The target is a bacterial phosphate ABC transporter substrate-binding protein. The site of interest is a surface where a loop near the start of the chain meets helices, loops and strands near its end. The binder is an antibody Fv, made of heavy and light variable domains.

Target sequence: MIVNKENAVTELSKREIIDLYMGRNLYFPDGKLALRLDHPPTSEEREQFYQSLVKKTVAQVNAYWAKLLFTGRATPPMLMGNSNQVLDTIRNNRNAIGYIDEADLDQSVKVVGRVD

Starting design: VH: EVQLQESGPSLVKPSQTLSLTCSVTGDTNEYVSRSWIRKFPGNKLEYMGYIILRKKPKYHPSLKSRISITRDTSKNQYYLQLNSVTTEDTATYYCARWDLEYWGQGTSVTVSS VL: DIVLTQSPATLSVTPGDSVSLSCRASQSVSRFLHWYQQKSHESPRLLIKYGSTLVSGIPSRFSGSGSGTDFTLSINSVETEDFGMYFCQQGYSGLYTFGGGTKLEIK

The two are predicted to dock like this:
């Protein structure tokens, strides 16, 4: 899990990551609104992430959000096109949070947790 | 408390390999990058490169043919190798934390016959 | 490769003077511009992070401003301990770069 280097968060637990990405909490621990980033529905990154995080397939996650979308209190994470777009968005948005494969990681962003 | 300390030879002959060690105490986070920086005699700083994770180094383009940065996580040590040195590699060498808030004391290296 | 241009190269001042040091980036670095002081025989010391955030333990006479491409370090009422080299550094890209430095010296 990666955030902007200026973000005050240094570490998030797996439970905190679940609460953010499944719409149970919209805020970082310091109270700031999180801009949650996601990978394309057909990507390996998204499949691996949700399997590791909540033991769900992409189809199951899509069904989950289909039920929540009209509750008025939660929206799915914002869709990015690829890992480079995730990194770019993180660098330019203080409150953005995302995930990437370790192979794509560089020091332009801050690591705050691992989902394996 | 985070502490970094450079060690290695103070004199290296031209065409040899410069090898330096950075020993770190007080921080074992493997997701935090470690940087190598040098200061030339004319008070110019050069960011040489970094390593993040066990084997993900990145190097300054001018050095990438000669430089190697590695780590030993069990010893919490980081290593710099600079091959085929010349007198232009004479500098004070530093290791530093990812945010460059914590620096080692520096080690002076002279490349001379 | 983001180039940082510092000006002036040398500033000669009398203690008590107020000064401003400039750092200009070849492309936007957002707020990821940091300022360091280095005295002879010492390691660099972080003064200002993210353009304007004063590091804990640094005297309040130091301040920073700017974002994007143009950044300024200001020292209000220079003290004798402030003489030395000052560098800017960008942390926006995956590979950091330093400015050429400004030498602050006694007049």
């Amino acid at each position: 899990m990666i955030v902007n280097k200026e973000n005050a968060v240094t570490e998030l637990s797996k439970r905190e990551i679940i609460d953010l990405y499944m719409g149970r909490n919209l805020y970082f621990p310091d109270g700031k609104l999180a801009l949650r980033l996601d990978h394309p529905p057909t990507s390996e990154e998204r499949e691996q992430f949700y399997q590791s995080l909540v033991k769900k397939t992409v189809a199951q996650v899509n069904a989950y959000w289909a039920k929540l979308l009209f509750t008025g209190r939660a929206t799915p994470p914002m869709l990015m096109g690829n890992s480079n777009q995730v990194l770019d968005t993180i660098r330019n948005n203080r409150n953005a949070i995302g995930y990437i494969d370790e192979a794509d990681l560089d020091q332009s962003v801050k690591v705050v947790g691992r989902v394996d | 408390e985070v502490q970094l300390q450079e060690s290695g030879p103070s004199l290296v002959k031209p065409s040899q390999t410069l090898s330096l060690t950075c020993s770190v105490t007080g921080d074992t986070n493997e997701y935090v990058s470690r940087s190598w920086i040098r200061k030339f005699p004319g008070n110019k700083l050069e960011y040489m490169g970094y390593i993040i994770l066990r084997k993900k180094p990145k190097y300054h383009p001018s050095l990438k043919s000669r430089i190697s940065i590695t780590r030993d996580t069990s010893k919490n040590q980081y290593y710099l190798q600079l091959n085929s040195v010349t007198t232009e590699d004479t500098a004070t060498y530093y290791c530093a934390r990812w945010d460059l808030e914590y620096w080692g004391q520096g080690t002076s290296v002279t490349v001379s016959s | 490769d983001i180039v940082l241009t510092q000006s002036p190269a040398t500033l000669s001042v009398t203690p008590g003077d107020s000064v401003s040091l400039s750092c200009r980036a070849s492309q936007s670095v957002s707020r990821f511009l940091h300022w360091y002081q280095q005295k002879s025989h010492e390691s660099p010391r972080l003064l200002i992070k993210y353009g304007s955030t004063l590091v804990s333990g640094i005297p309040s006479r130091f301040s920073g401003s700017g974002s994007g491409t143009d950044f300024t370090l200001s020292i209000n009422s220079v003290e004798t301990e402030d003489f030395g080299m000052y560098f800017c550094q960008q942390g926006y890209s995956g590979l950091y770069t330093f400015g050429g430095g400004t030498k602050l010296e006694i007049k």

Residues are numbered sequentially along each chain, not by an antibody convention. All structures and binding effects described here are computed, and none is measured at the bench.

## Mutant 1: light 96

Provided the swap of Y to F at light position 96 is present, the binder's hold on the target is predicted to loosen. This removes a hydroxyl from CDR-L3 while keeping the ring. Neither the starting design nor the mutant has a reliable placement on the target, so no contact can be blamed.

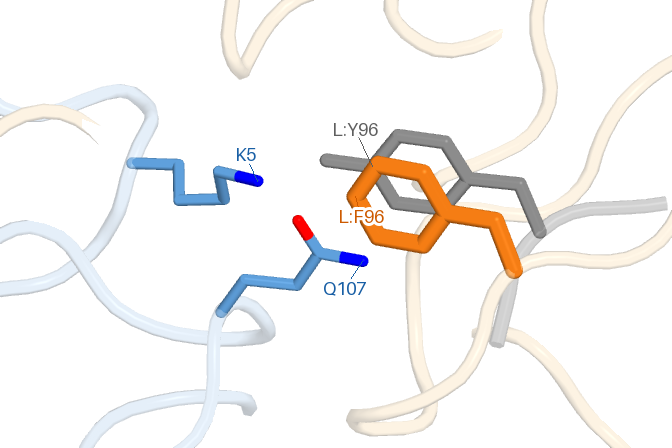
Y to F at light position 96, with the old side chain gray, the new one orange, and target K5 and Q107 blue. Each close-up shows one of several predicted models, with close polar atoms joined by dashes; the discussion ignores those that don't recur across predictions.

## Mutant 2: heavy 56 and light 31

Together, K to P at heavy position 56 and R to K at light position 31 appear, in the model, to impair binding. Proline removes a charge and constrains the CDR-H2 backbone, while lysine keeps the charge in CDR-L1. The pose remains uncertain, and the two effects cannot be separated.

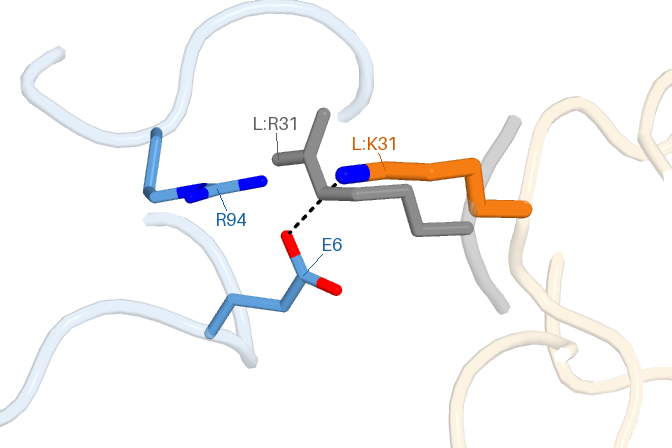
R to K at light position 31, with target E6 and R94.

## Mutant 3: light 50

Introduce Y to Q at light position 50 and what you get is a predicted decline in binding. An aromatic ring in CDR-L2 gives way to a flexible amide. Losing that flat surface may matter, but there are no dependable contacts to confirm it.

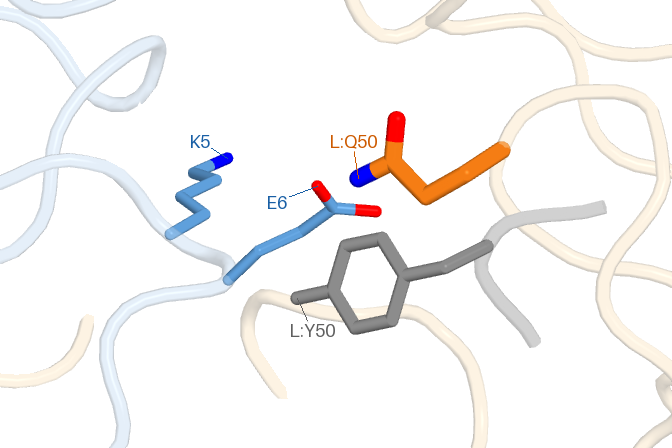
Y to Q at light position 50, with target K5 and E6.

## Mutant 4: light 96

Here is the call for Y to R at light position 96: computed binding is down. Arginine puts a long, positively charged side chain where the neutral ring was. The binder still finds no settled position.

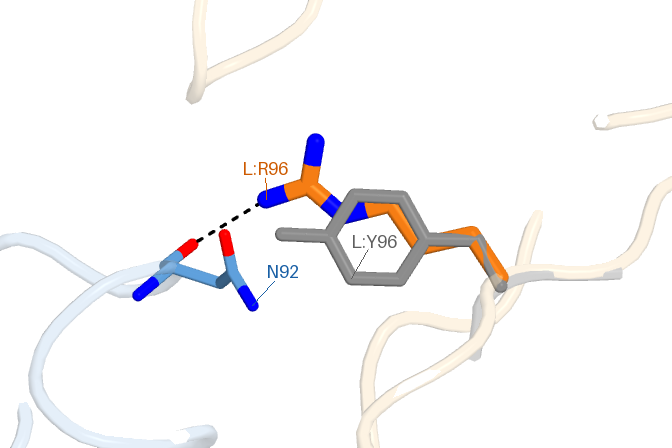
Y to R at light position 96, with the old binder overlaid on the new pose and target N92 drawn.

## Mutant 5: light 96

The binder bearing Y to L at light position 96 is expected to stick less well than the best design so far, still the starting one. Its placement is again unresolved. Aromatic, charged and aliphatic replacements all fall short here, suggesting that tyrosine's combination of ring and hydroxyl is useful.

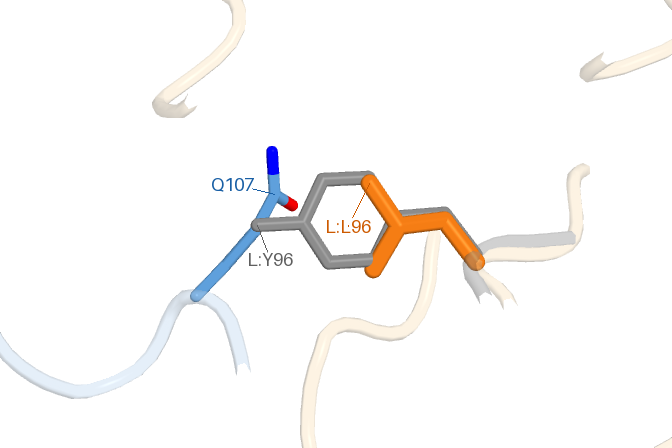
Y to L at light position 96, with the old binder overlaid on the new pose and target Q107 drawn.

## Mutant 6: heavy 50 and 56

With Y to L at heavy position 50 and K to D at heavy position 56, the modelled hold on the target loosens. CDR-H2 loses a ring and has a charge reversed. No trustworthy pose emerges to show which swap matters.

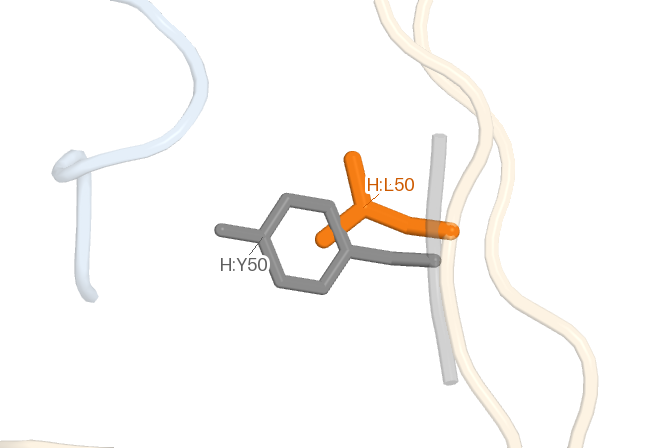
Y to L at heavy position 50, with the old binder overlaid on the new pose and no target residue near enough to draw.

## Mutant 7: heavy 50

On its own, Y to I at heavy position 50 appears to impair predicted binding. Like leucine, isoleucine is nonpolar and has no side-chain group for hydrogen bonding. That could be the cost, although the orientation is too uncertain to tell.

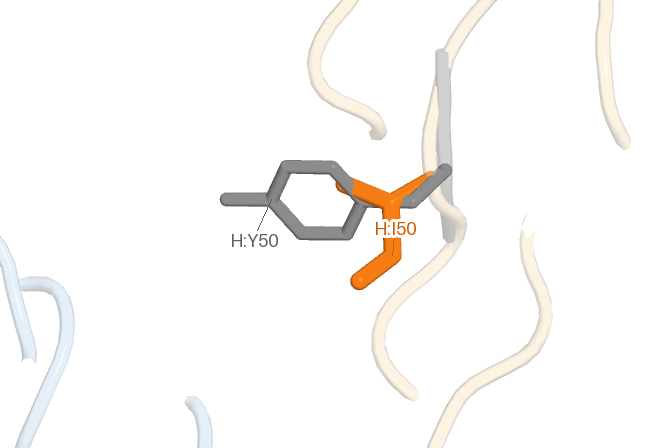
Y to I at heavy position 50, with the old binder overlaid on the new pose and no target residue within drawing range.

## Mutant 8: light 91 and 93

Introduce G to K at light position 91 with S to L at light position 93, and computed binding declines. Both swaps add bulk to CDR-L3, and the first also removes glycine's backbone freedom. With no firm pose, the cause stays open, and the starting design remains in place.

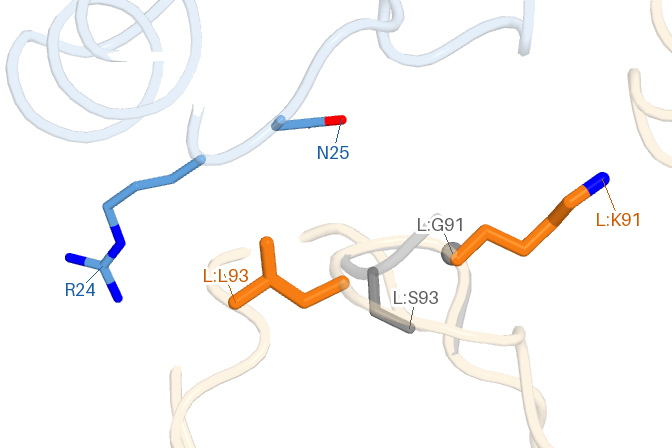
G to K at light position 91 and S to L at light position 93, with the old binder overlaid on the new pose and target R24 and N25 drawn.

## Mutant 9: heavy 31 and light 94

For Y to L at heavy position 31 with G to A at light position 94, the prediction is that binding is up. The binder now takes a well-defined position. Heavy L31, in CDR-H1, rests against target V111 and R114. Light A94, in CDR-L3, touches target D106 and hydrogen bonds through its backbone to target Q107.

Leucine plausibly suits the valine and the nonpolar stem of the arginine, while alanine may steady its loop. Neither swap can take the credit alone, and both carry forward.

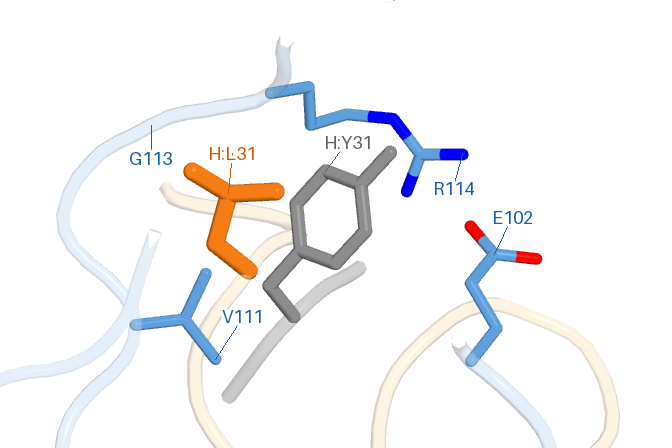
Y to L at heavy position 31, with target E102, V111, G113 and R114.

## Mutant 10: heavy 31

The binder bearing L to K at heavy position 31 is predicted to stick far less well than the best design so far. Leucine lies against target V111 and R114, but with lysine the defined pose disappears. A positive charge beside that arginine, in place of a compact nonpolar group, is a likely cause.

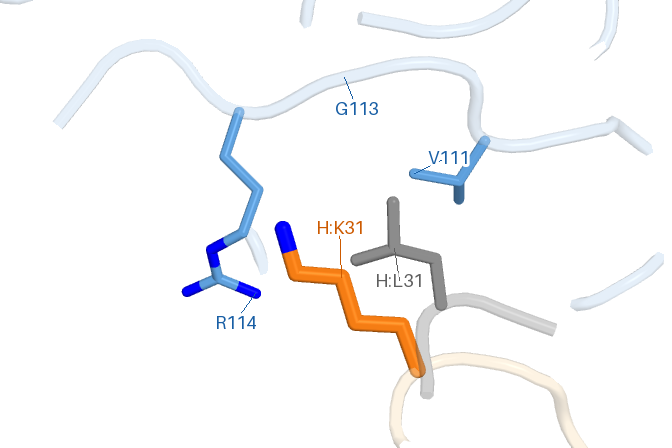
L to K at heavy position 31, with the mutant overlaid on the earlier pose and target V111, G113 and R114 drawn.

## Mutant 11: heavy 53

Provided L to R at heavy position 53 is present, the hold is expected to loosen sharply. This CDR-H2 leucine sits against target E102 and L105. Arginine could in principle pair with the glutamate, yet the binder loses its reliable placement. Nonpolar contact seems to be worth more here than a possible salt bridge.

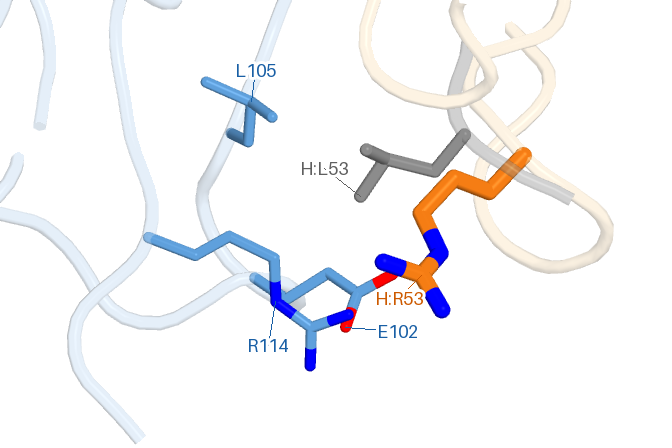
L to R at heavy position 53, with target E102, L105 and R114.

## Mutant 12: heavy 52

The swap of I to L at heavy position 52 appears to improve computed binding. Isoleucine touches target L105, whereas leucine also reaches target D106. Nearby, heavy K56 gains a hydrogen bond to the backbone of target E102. The two isomers differ in where they branch, so the gain probably comes from shape. This mutant becomes the best design so far.

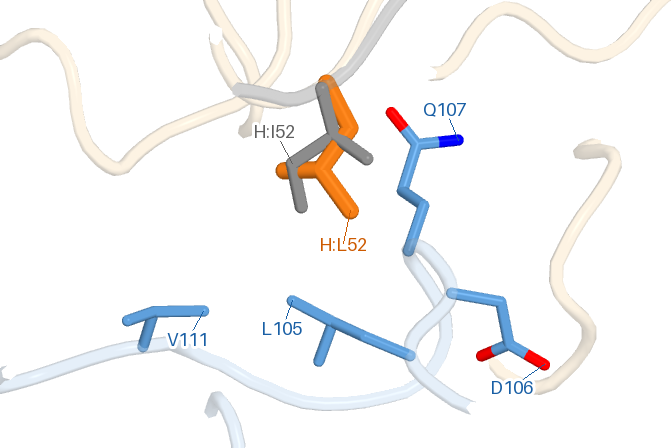
I to L at heavy position 52, with target L105, D106, Q107 and V111.

## Mutant 13: heavy 52

Introduce L to F at heavy position 52 and the result is a steep decline in predicted binding. Leucine's fit against target L105 and D106 gives way to an uncertain pose for the whole binder. Both side chains are nonpolar, so a rigid, flat ring may be the wrong shape for this spot.

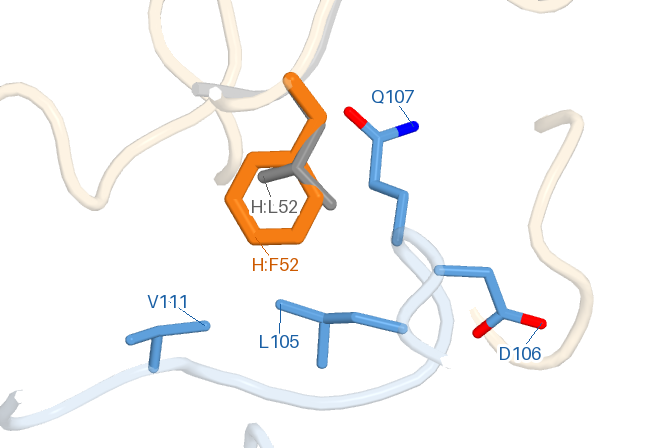
L to F at heavy position 52, with target L105, D106, Q107 and V111.

## Mutant 14: heavy 56 and 98

Here is the call for K to W at heavy position 56 with W to Y at heavy position 98: modelled binding is down. Heavy W56 touches target E102 and A103, but gives up lysine's contact with target L105 and its hydrogen bond to the target E102 backbone.

In CDR-H3, W98 lies against target K5 and K110, while the smaller Y98 makes no lasting contact. Heavy S33 also loses touch with target Q107. Either swap could account for the decline, and neither is kept.

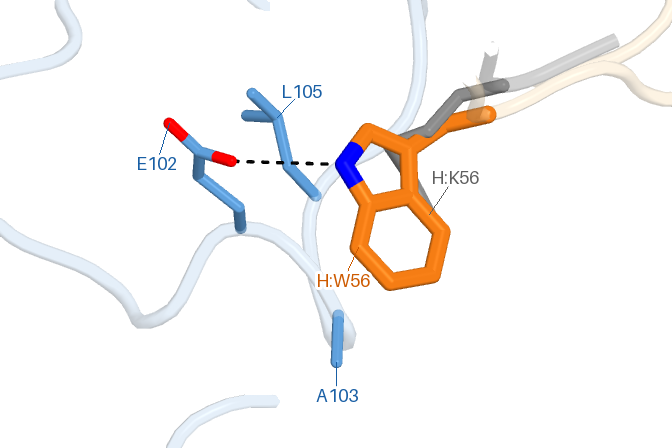
K to W at heavy position 56, with target E102, A103 and L105.

## Mutant 15: light 50

The binder bearing Y to F at light position 50 is predicted to stick about as well as the best design so far. The hydrogen bond to the target K5 backbone goes, but the ring still lies against target K5 and E6, and light F32 gains contact with target N4. Taken with the earlier glutamine swap, this suggests that the ring matters more than the hydroxyl. Tyrosine stays.

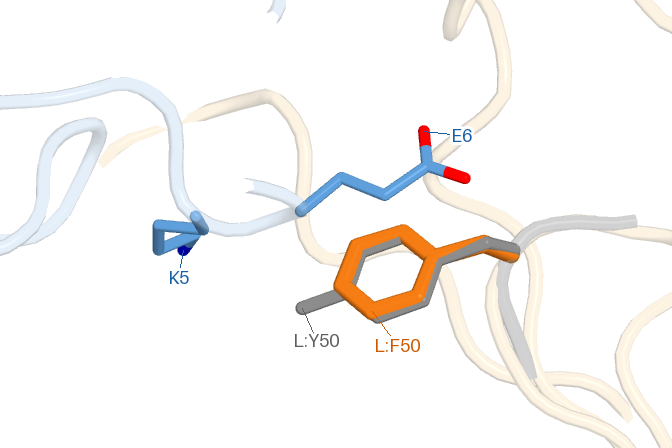
Y to F at light position 50, with target K5 and E6.

## Mutant 16: light 32

With F to H at light position 32, the predicted hold tightens greatly. Phenylalanine, in CDR-L1, leans on target K5, whereas histidine hydrogen bonds to the backbone of target R91. Histidine keeps a flat ring but adds nitrogens, which probably let it satisfy a polar group that phenylalanine cannot. The swap carries forward.

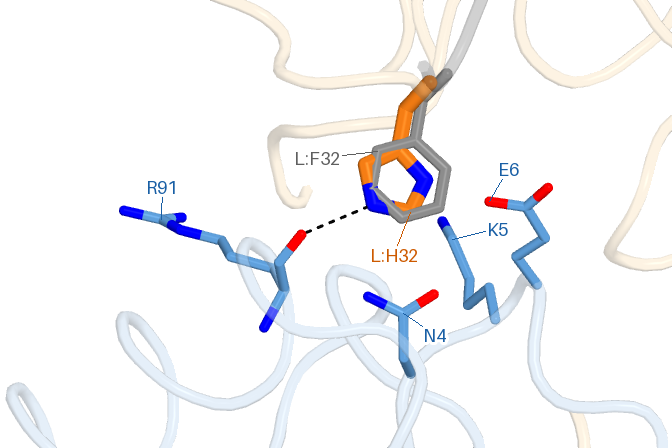
F to H at light position 32, with target N4, K5, E6 and R91.

## Mutant 17: heavy 52

The swap of L to Y at heavy position 52 appears, by computation, to impair binding. Tyrosine keeps the contacts with target L105 and D106 and adds target V111. However, heavy S33 parts from target Q107, heavy K56 leaves target L105, and heavy R54 comes close to the like-charged target R114.

The ring seems to gain its extra contact by disturbing its neighbors. Both aromatic swaps here fall short of leucine, though the contacts do not explain why tyrosine keeps a pose and phenylalanine does not.

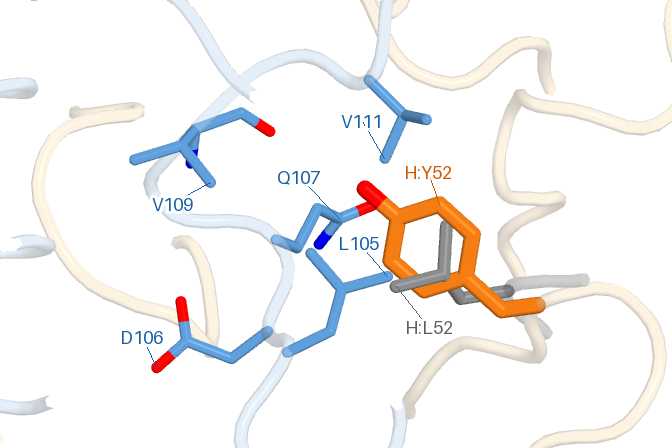
L to Y at heavy position 52, with target L105, D106, Q107, V109 and V111.

## What the target wants

The best design overall is mutant 16, carrying heavy L31 and L52 and light H32 and A94. It has a confidently modelled interface and is predicted to bind far better than the starting design.

Final design: VH: EVQLQESGPSLVKPSQTLSLTCSVTGDTNELVSRSWIRKFPGNKLEYMGYILLRKKPKYHPSLKSRISITRDTSKNQYYLQLNSVTTEDTATYYCARWDLEYWGQGTSVTVSS VL: DIVLTQSPATLSVTPGDSVSLSCRASQSVSRHLHWYQQKSHESPRLLIKYGSTLVSGIPSRFSGSGSGTDFTLSINSVETEDFGMYFCQQGYSALYTFGGGTKLEIK

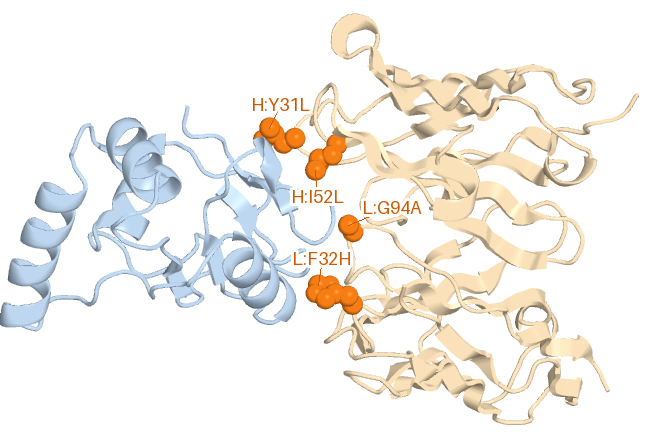
The final complex, with the target pale blue, the binder pale orange, and side chains that differ from the start as orange spheres.

On the heavy side, the predictions favor leucines: L31 against target V111 and R114, and L52 and L53 around target L105, which K56 also touches. W98 supplies a broad ring against target K5 and K110. Target Q107 is a polar anchor, hydrogen bonded by heavy S33, Y47 and Y50 and by the backbone of light A94.

On the light side, they favor rings and hydrogen bonding partners. H32 meets the target R91 backbone, and Y92 bonds to target R91 and N92. Y96 and the G91 backbone engage target K5, while either Y or F serves at position 50. Light R31 forms a salt bridge with target E6, despite lying near the positive target R94.

The predictions argue against positive charges at heavy 31 and 53, aromatic rings at heavy 52, and the tested replacements for tyrosine at heavy 50 and light 96, though the evidence on those tyrosines comes from designs without a reliable pose. Overall, they favor well-fitted aliphatic side chains around target L105 and V111, and polar partners for target K5, R91 and Q107.